User: The target is the molybdopterin synthase sulfur carrier subunit from Bacteroidota: MKLTIALFGITREIVGSPQLELTVPAGQSVQELLAELHQSFPALGQLRSLAVAVNNEYAQPGTQLQERDEIALIPPVSGG
The starting binder is this antibody Fv: VH: EVQLVESGGGLVQPGGSLRLSCAASGLTFSDYTMRWVRQAPGKGLEWVSLIISDSFTRYADSVKGRFIISRHNSKNILYLQMNSLRAEDTAVYFCARSDIGNILDVWGQGTAVTVSA VL: DIQLTQSPSFLSASVGDRVTITCRASQGIDKFLAWYQQKPGRAPKLLIYAASNLQSGVPSRFSGSGSGTVFTLTISSLQPEDFATYYCQQAWSPPITFGQGTKLEIK

Co-folded model of the target and the binder:
Amino acid sequence: MKLTIALFGITREIVGSPQLELTVPAGQSVQELLAELHQSFPALGQLRSLAVAVNNEYAQPGTQLQERDEIALIPPVSGG
Amino acid sequence: EVQLVESGGGLVQPGGSLRLSCAASGLTFSDYTMRWVRQAPGKGLEWVSLIISDSFTRYADSVKGRFIISRHNSKNILYLQMNSLRAEDTAVYFCARSDIGNILDVWGQGTAVTVSA
Amino acid sequence: DIQLTQSPSFLSASVGDRVTITCRASQGIDKFLAWYQQKPGRAPKLLIYAASNLQSGVPSRFSGSGSGTVFTLTISSLQPEDFATYYCQQAWSPPITFGQGTKLEIK
Repeated sequence: MKLTIALFGITREIVGSPQLELTVPAGQSVQELLAELHQSFPALGQLRSLAVAVNNEYAQPGTQLQERDEIALIPPVSGG
Repeated sequence: EVQLVESGGGLVQPGGSLRLSCAASGLTFSDYTMRWVRQAPGKGLEWVSLIISDSFTRYADSVKGRFIISRHNSKNILYLQMNSLRAEDTAVYFCARSDIGNILDVWGQGTAVTVSA
Repeated sequence: DIQLTQSPSFLSASVGDRVTITCRASQGIDKFLAWYQQKPGRAPKLLIYAASNLQSGVPSRFSGSGSGTVFTLTISSLQPEDFATYYCQQAWSPPITFGQGTKLEIK
């Protein structure tokens, strides 16, 4: 399954691109995606908090991903 | 209260070196990305450098190879080692806490660096 | 790098006035724009993040709007403490960049 991940904020600094393409197992969860990203880009694991959005909504760790999903690493905004 | 206090600025000749320090308090310092931003006299703001960790730093092209950002997490101190200084490096240097969205939510008062023959 | 151009560069206004400052980006930056206030001899202070979100502790007379390439900062009723220089900053694409500033002075 091929995923395209939009990058924002400090994640663009870390990855060096506005987006990232990954091939992952079918049915991969958000939590599993983050684990792979942290392995490839250790600085992502050093961030205080990092949110994943799927189809313009913040996703839970267990959310399963589909190839057509619009996926983003959206940093949390200050003042929550 | 989170506070950032810079020190180490002064007058230096072209080609000289200075080390700036930024003392941080009121936060878990190691949790935060830190940045240096400078402001030349009568001019706007220019990003200089960032540090996430000892293994992840970035620099503006104008200072790359001359400036070294570092941090001592147990002392809550951010550093900027400035080498091979040029007249165009003359500015007030601010340290700032960067949030994950690249917003600078806490700033120090700044320390002035003058590079003059 | 993304260039930000502020207008006006200089503005003279009276206490109680409504003021609008514009920031234009050289390319689309979605809503990833911040506004800062800087008084002479002082550090900048964050006012607005993500184009329209008011930072904690900032008076409600400050507001932000816009997306894409054009953004505005509005002060609904100027107070004496609001006379300062205002900067926009994009958070979309590294390196982060700032507008040239808008100096707001007492008329």
How does it sit?

Expert: All structures and outcomes here are computed, not measured. Numbering runs sequentially along each chain.

Heavy-chain Ile100, in CDR-H3, nestles among target Ile10, Leu47, Leu50, Pro75 and Pro76. Heavy-chain Ile52 and Phe56 cover the target's Ile10 to Ile14 helix, where heavy-chain Arg35 forms a salt bridge with Glu13. Light-chain Phe32 and Trp92 meet target Phe8.

User: Tell me whether heavy-chain Arg35 to Asn with light-chain Pro94 to Gly affects binding.

Expert: It seems to: predicted binding weakens sharply. Arg35 pairs with target Glu13, and Pro94 in CDR-L3 rests against target Arg12 and Glu13. The candidate has no reliable pose, and losing either the charge or the rigid ring could be responsible.

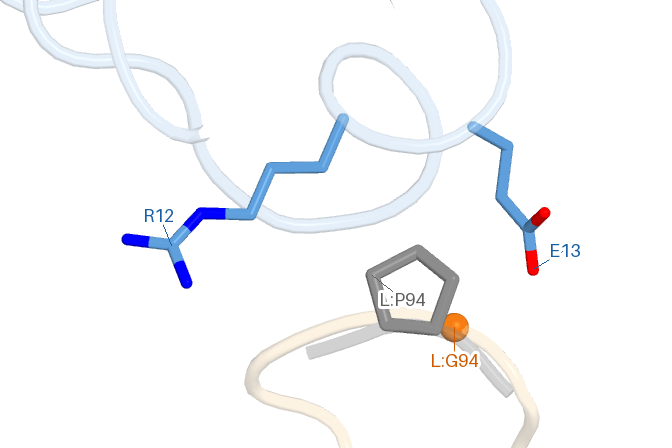
Light-chain Pro94 to Gly on the earlier pose, with the old side chain gray, the new orange, and target Arg12 and Glu13 blue. Here and below, any dashes link polar atoms that lie close in one sampled model; the description keeps to bonds found in a majority of the models.

User: How would binding shift with heavy-chain Ile100 to Leu and light-chain Pro94 to Tyr?

Expert: It would likely weaken greatly, with no dependable placement. Leucine branches differently in Ile100's hydrophobic niche, and tyrosine adds bulk beside target Arg12. Their effects can't be separated.

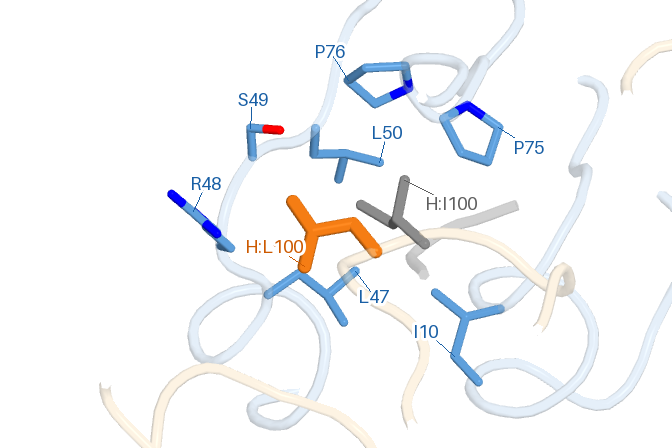
Heavy-chain Ile100 to Leu on the earlier pose, near target Ile10, Leu47 and Pro76.

User: Is binding better after heavy-chain Gly101 to Tyr, or not?

Expert: It's predicted to be far worse. Gly101 only grazes target Gly9, Pro75 and Pro76, and the candidate finds no convincing pose. Perhaps the ring lacks room in this version of CDR-H3.

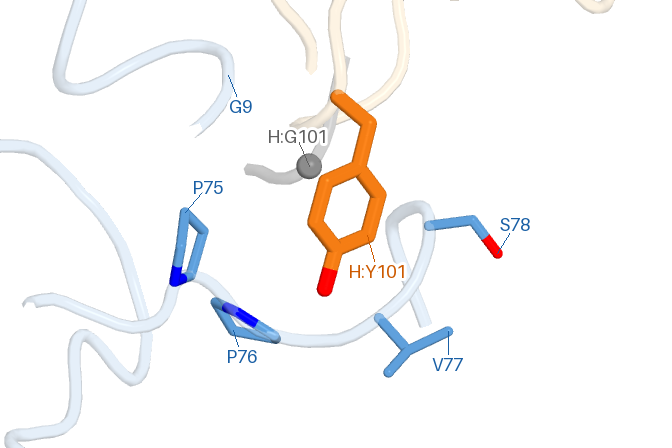
Heavy-chain Gly101 to Tyr near target Gly9, Pro75 and Pro76.

User: Does light-chain Pro94 to Trp do anything to binding?

Expert: Yes, it weakens modelled binding severely, leaving the pose uncertain. Every candidate replacing Pro94 fares badly, and this one isolates the position. Proline probably shapes the loop against target Arg12 and Glu13.

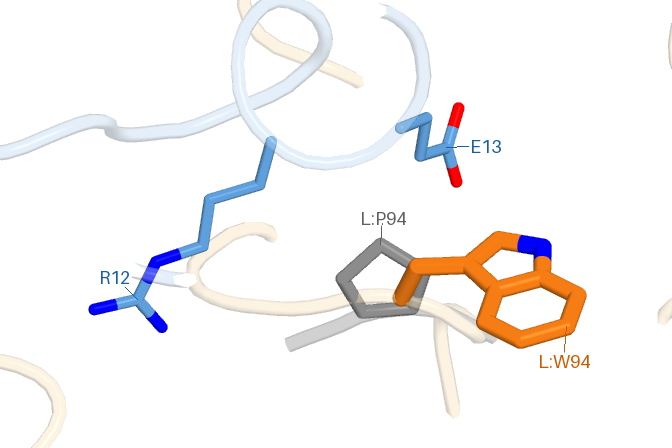
Light-chain Pro94 to Trp beside target Arg12 and Glu13.

User: State whether heavy-chain Ile100 to Glu and Gly101 to Tyr, with light-chain Ala50 to Gly, are favourable or unfavourable.

Expert: Favourable, by prediction, and all three enter the running best. Glu100 keeps the backbone hydrogen bond to target Ile10 and still touches Ile10 and Pro76, but leaves Leu47, Leu50 and Pro75. Tyr101 now lies against target Pro75 and hydrogen-bonds to its backbone. Light-chain position 50 makes no lasting contact either way. Since tyrosine alone does badly, a companion edit presumably accommodates it.

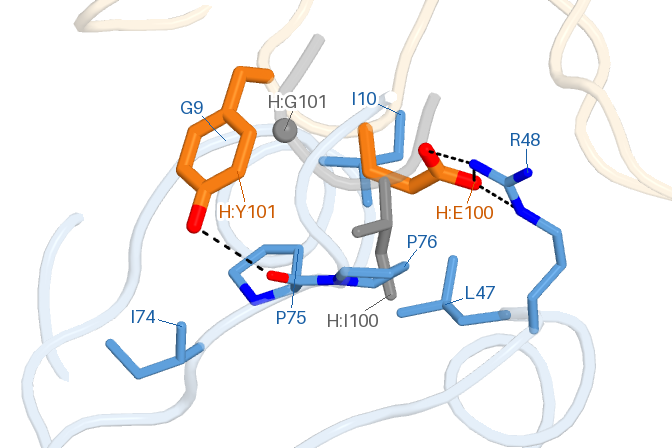
Heavy-chain Ile100 to Glu and Gly101 to Tyr near target Ile10, Pro75 and Pro76.

User: Tell me whether heavy-chain Tyr32 to His affects binding.

Expert: It doesn't appear to in the predictions, so Tyr32 stays. In the running best, this CDR-H1 residue only brushes target Arg48. Histidine loses that touch, and heavy-chain Asp99 leaves target Ser78, suggesting that both contacts are minor.

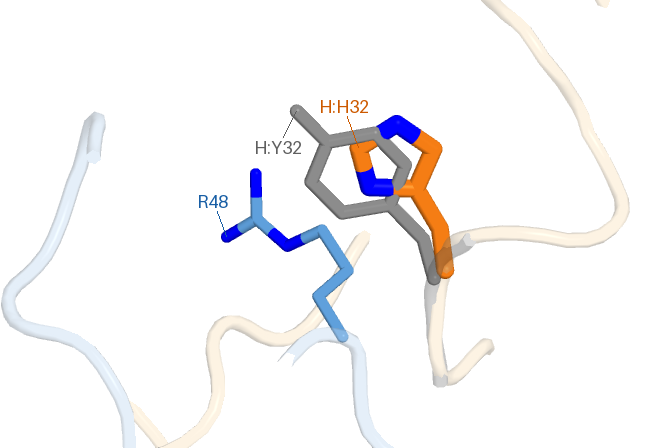
Heavy-chain Tyr32 to His near target Arg48.

User: How would binding shift with heavy-chain Leu50 to Tyr and Phe56 to Leu, plus light-chain Phe32 to Tyr?

Expert: It would likely fall steeply, with no trustworthy pose. In CDR-H2, Leu50 touches target Glu13, while Phe56 covers Glu13, Ile14 and Ala43. Light-chain Phe32 meets target Phe8. Added hydroxyls or the lost ring might spoil this packing, but no edit is isolated.

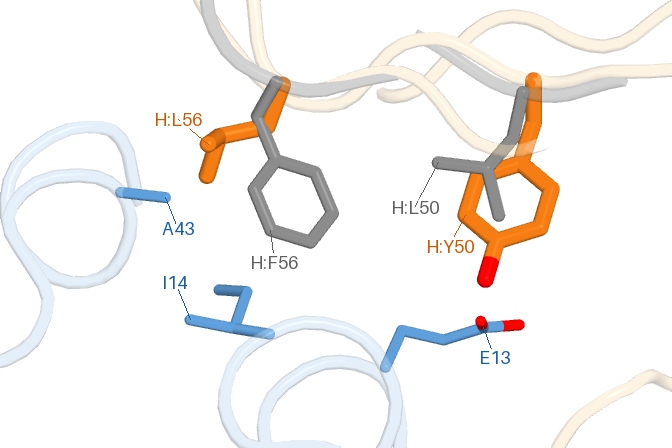
Heavy-chain Phe56 to Leu and Leu50 to Tyr on the earlier pose, near target Glu13, Ile14 and Ala43.

User: Is binding better after heavy-chain Thr33 to Ile and Arg35 to Lys?

Expert: Not better; predicted binding is about unchanged, and neither edit is kept. Ile33 presses on target Ile10, which threonine only skims, but Lys35 drops the salt bridge to target Glu13. Heavy-chain Phe56 and Asn102 also lose some packing. Gains and losses may cancel.

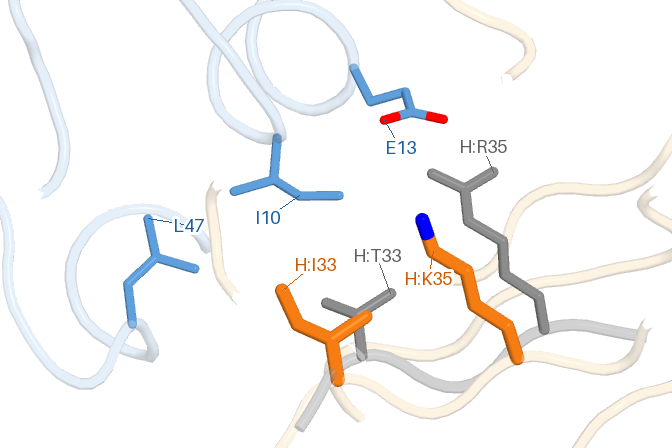
Heavy-chain Thr33 to Ile and Arg35 to Lys near target Ile10 and Glu13.

User: Does heavy-chain Tyr101 to Asp do anything to binding?

Expert: Yes, it weakens predicted binding. Aspartate gives up tyrosine's hold on target Pro75, the pose shifts, and heavy-chain Glu100 stops leaning on target Ile10 and Pro76. New contacts, including a salt bridge from heavy-chain Asp31 to target Arg48, apparently don't compensate.

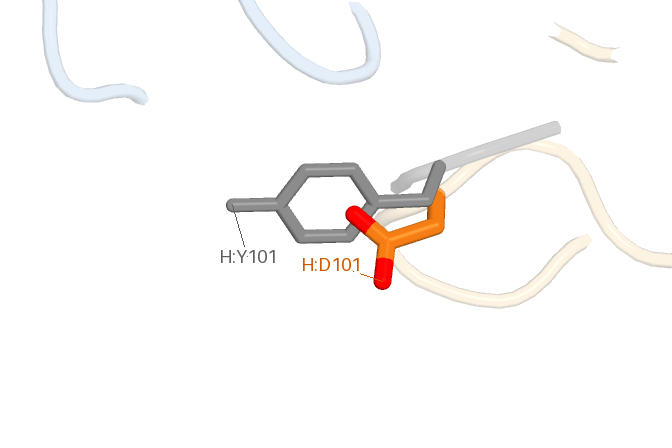
Heavy-chain Tyr101 to Asp, with the old binder laid onto the new pose and no target residue close enough to draw.

User: State whether heavy-chain Arg35 to Glu with Asp99 to Leu is favourable or unfavourable.

Expert: Strongly unfavourable, as computed, with no settled pose. Glu35 would put like charge opposite target Glu13, while Leu99 removes a polar group beside target Ser78. Repulsion is plausible, though either edit could be responsible.

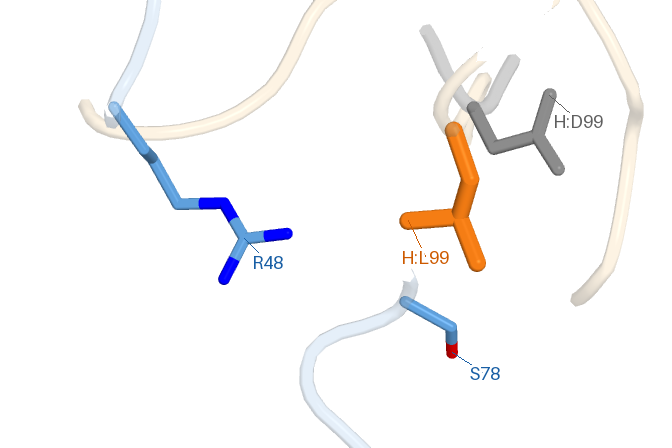
Heavy-chain Asp99 to Leu near target Arg48 and Ser78.

User: Tell me whether heavy-chain Ser53 to His with Glu100 to Gly affects binding.

Expert: It seems to: predicted binding improves, and both join the running best. His53 adds a hydrogen bond to target Gln46, which serine merely touches by this stage. Gly100 trades side-chain packing for backbone hydrogen bonds with both target Ile10 and Pro76, perhaps because the loop can approach more closely. Heavy-chain Asp105 gains a bond to target Ser78, while Tyr101 loses its bond to Pro75. Neither edit can claim the gain alone.

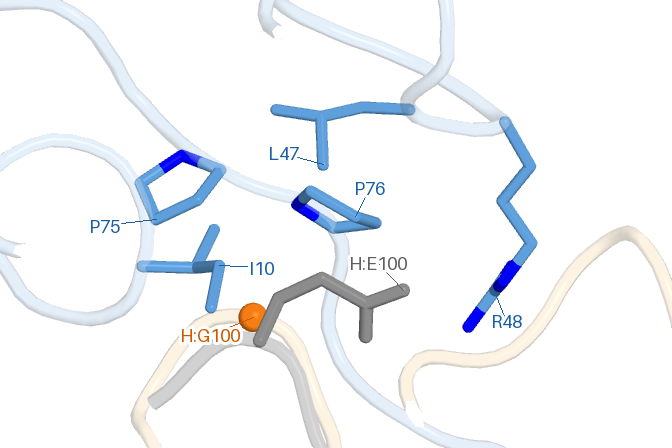
Heavy-chain Glu100 to Gly near target Ile10, Pro75 and Pro76.

User: How would binding shift with heavy-chain Leu50 to Glu and Asn102 to Arg?

Expert: It would likely weaken drastically, and the pose is unresolved. Glu50 would bring negative charge to target Glu13. Arg102 replaces a compact residue bonded to target Gly9's backbone with a long, charged one. Either could disrupt the fit.

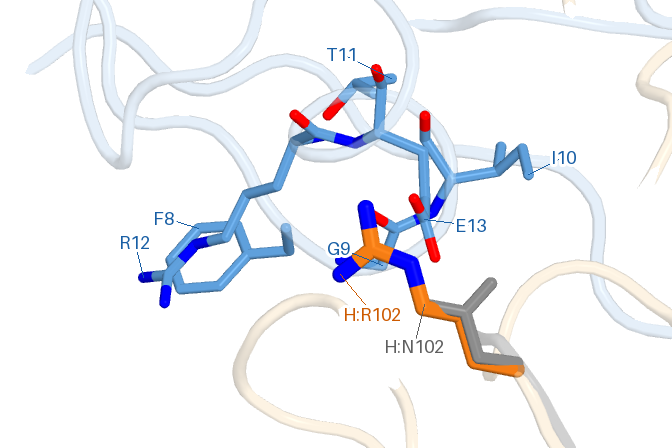
Heavy-chain Asn102 to Arg on the earlier pose, near target Gly9, Ile10 and Glu13.

User: Is binding better after heavy-chain Leu50 to Phe?

Expert: Not better; it's modelled as much the same, so leucine stays. The ring reaches target Ile10 as well as Glu13, but heavy-chain His53 and Asn102 lose their hydrogen bonds. Hydrophobic bulk seems tolerated here without a net gain.

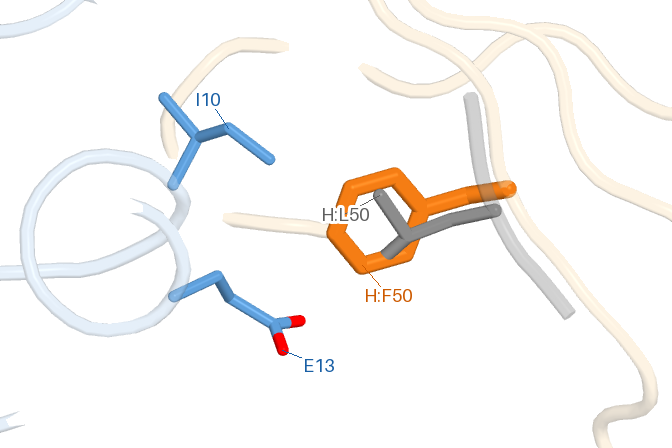
Heavy-chain Leu50 to Phe beside target Ile10 and Glu13.

User: Does heavy-chain Tyr101 to Asp do anything on the current running best?

Expert: Not really, it's predicted to be neutral, and tyrosine stays. The ring's contacts with target Phe8 and Pro75 give way to hydrogen bonds with target Pro76 and Ser78. Heavy-chain Asp99 gains a salt bridge to target Arg48, while Arg35 loses its own. Neighbouring Gly100 may let aspartate find partners it misses beside Glu100.

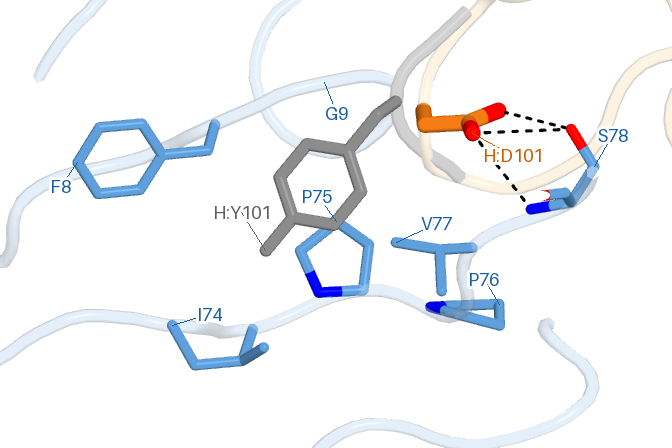
Heavy-chain Tyr101 to Asp near target Phe8, Pro75, Pro76 and Ser78.

User: State whether heavy-chain Asn102 to Leu is favourable or unfavourable.

Expert: Favourable in the predictions, and it joins the running best. Leucine gives up the hydrogen bond to target Gly9 but touches Gly9, Ile10 and Glu13. The broader nonpolar contact probably outweighs the lost bond.

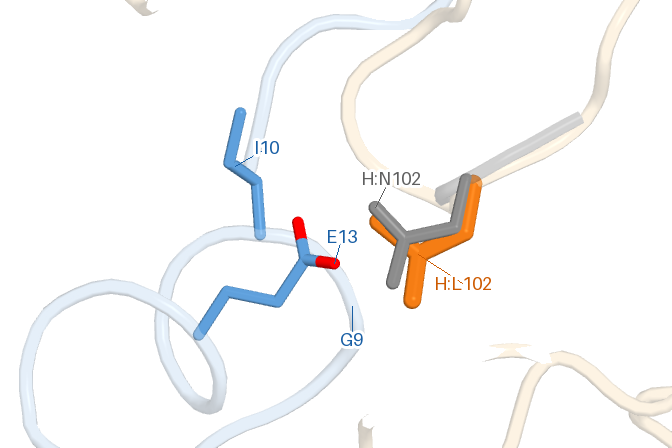
Heavy-chain Asn102 to Leu beside target Gly9, Ile10 and Glu13.

User: Which design is best overall?

Expert: That last candidate: VH: EVQLVESGGGLVQPGGSLRLSCAASGLTFSDYTMRWVRQAPGKGLEWVSLIIHDSFTRYADSVKGRFIISRHNSKNILYLQMNSLRAEDTAVYFCARSDGYLILDVWGQGTAVTVSA VL: DIQLTQSPSFLSASVGDRVTITCRASQGIDKFLAWYQQKPGRAPKLLIYGASNLQSGVPSRFSGSGSGTVFTLTISSLQPEDFATYYCQQAWSPPITFGQGTKLEIK

It carries heavy-chain His53, Gly100, Tyr101 and Leu102, plus light-chain Gly50. It is predicted to bind far better than the start, with a confidently modelled interface.

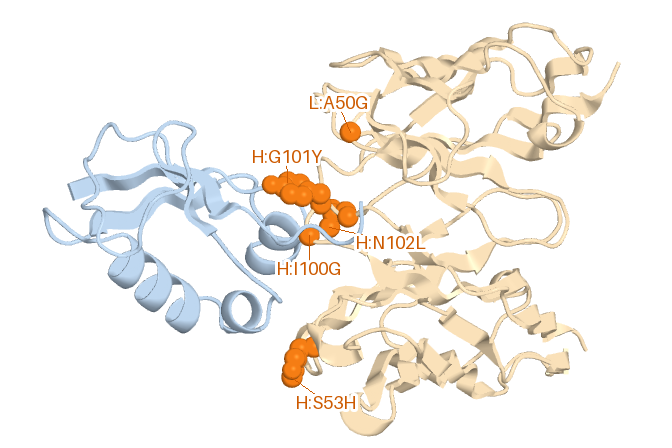
The final complex, with the target pale blue, the binder pale orange and side chains differing from the start as orange spheres.

User: What does this target want from a binder?

Expert: The predictions favour a CDR-H3 that fits closely between target Ile10 and Pro76: heavy-chain Gly100 for backbone bonding, Leu102 for nonpolar contact, and Tyr101 against target Pro75, though the choice at 101 depends on its surroundings.

Around the target helix, they favour hydrophobic heavy-chain residues at 50, 52 and 56, a positive residue at 35, and light-chain Pro94. Light-chain aromatics at 32 and 92 cover target Phe8, and polar heavy-chain His53 meets target Gln46.

They argue against replacing Pro94 or adding tyrosine at 101 to the otherwise unchanged start. Acidic residues facing target Glu13 also look risky, although that evidence comes only from combined edits.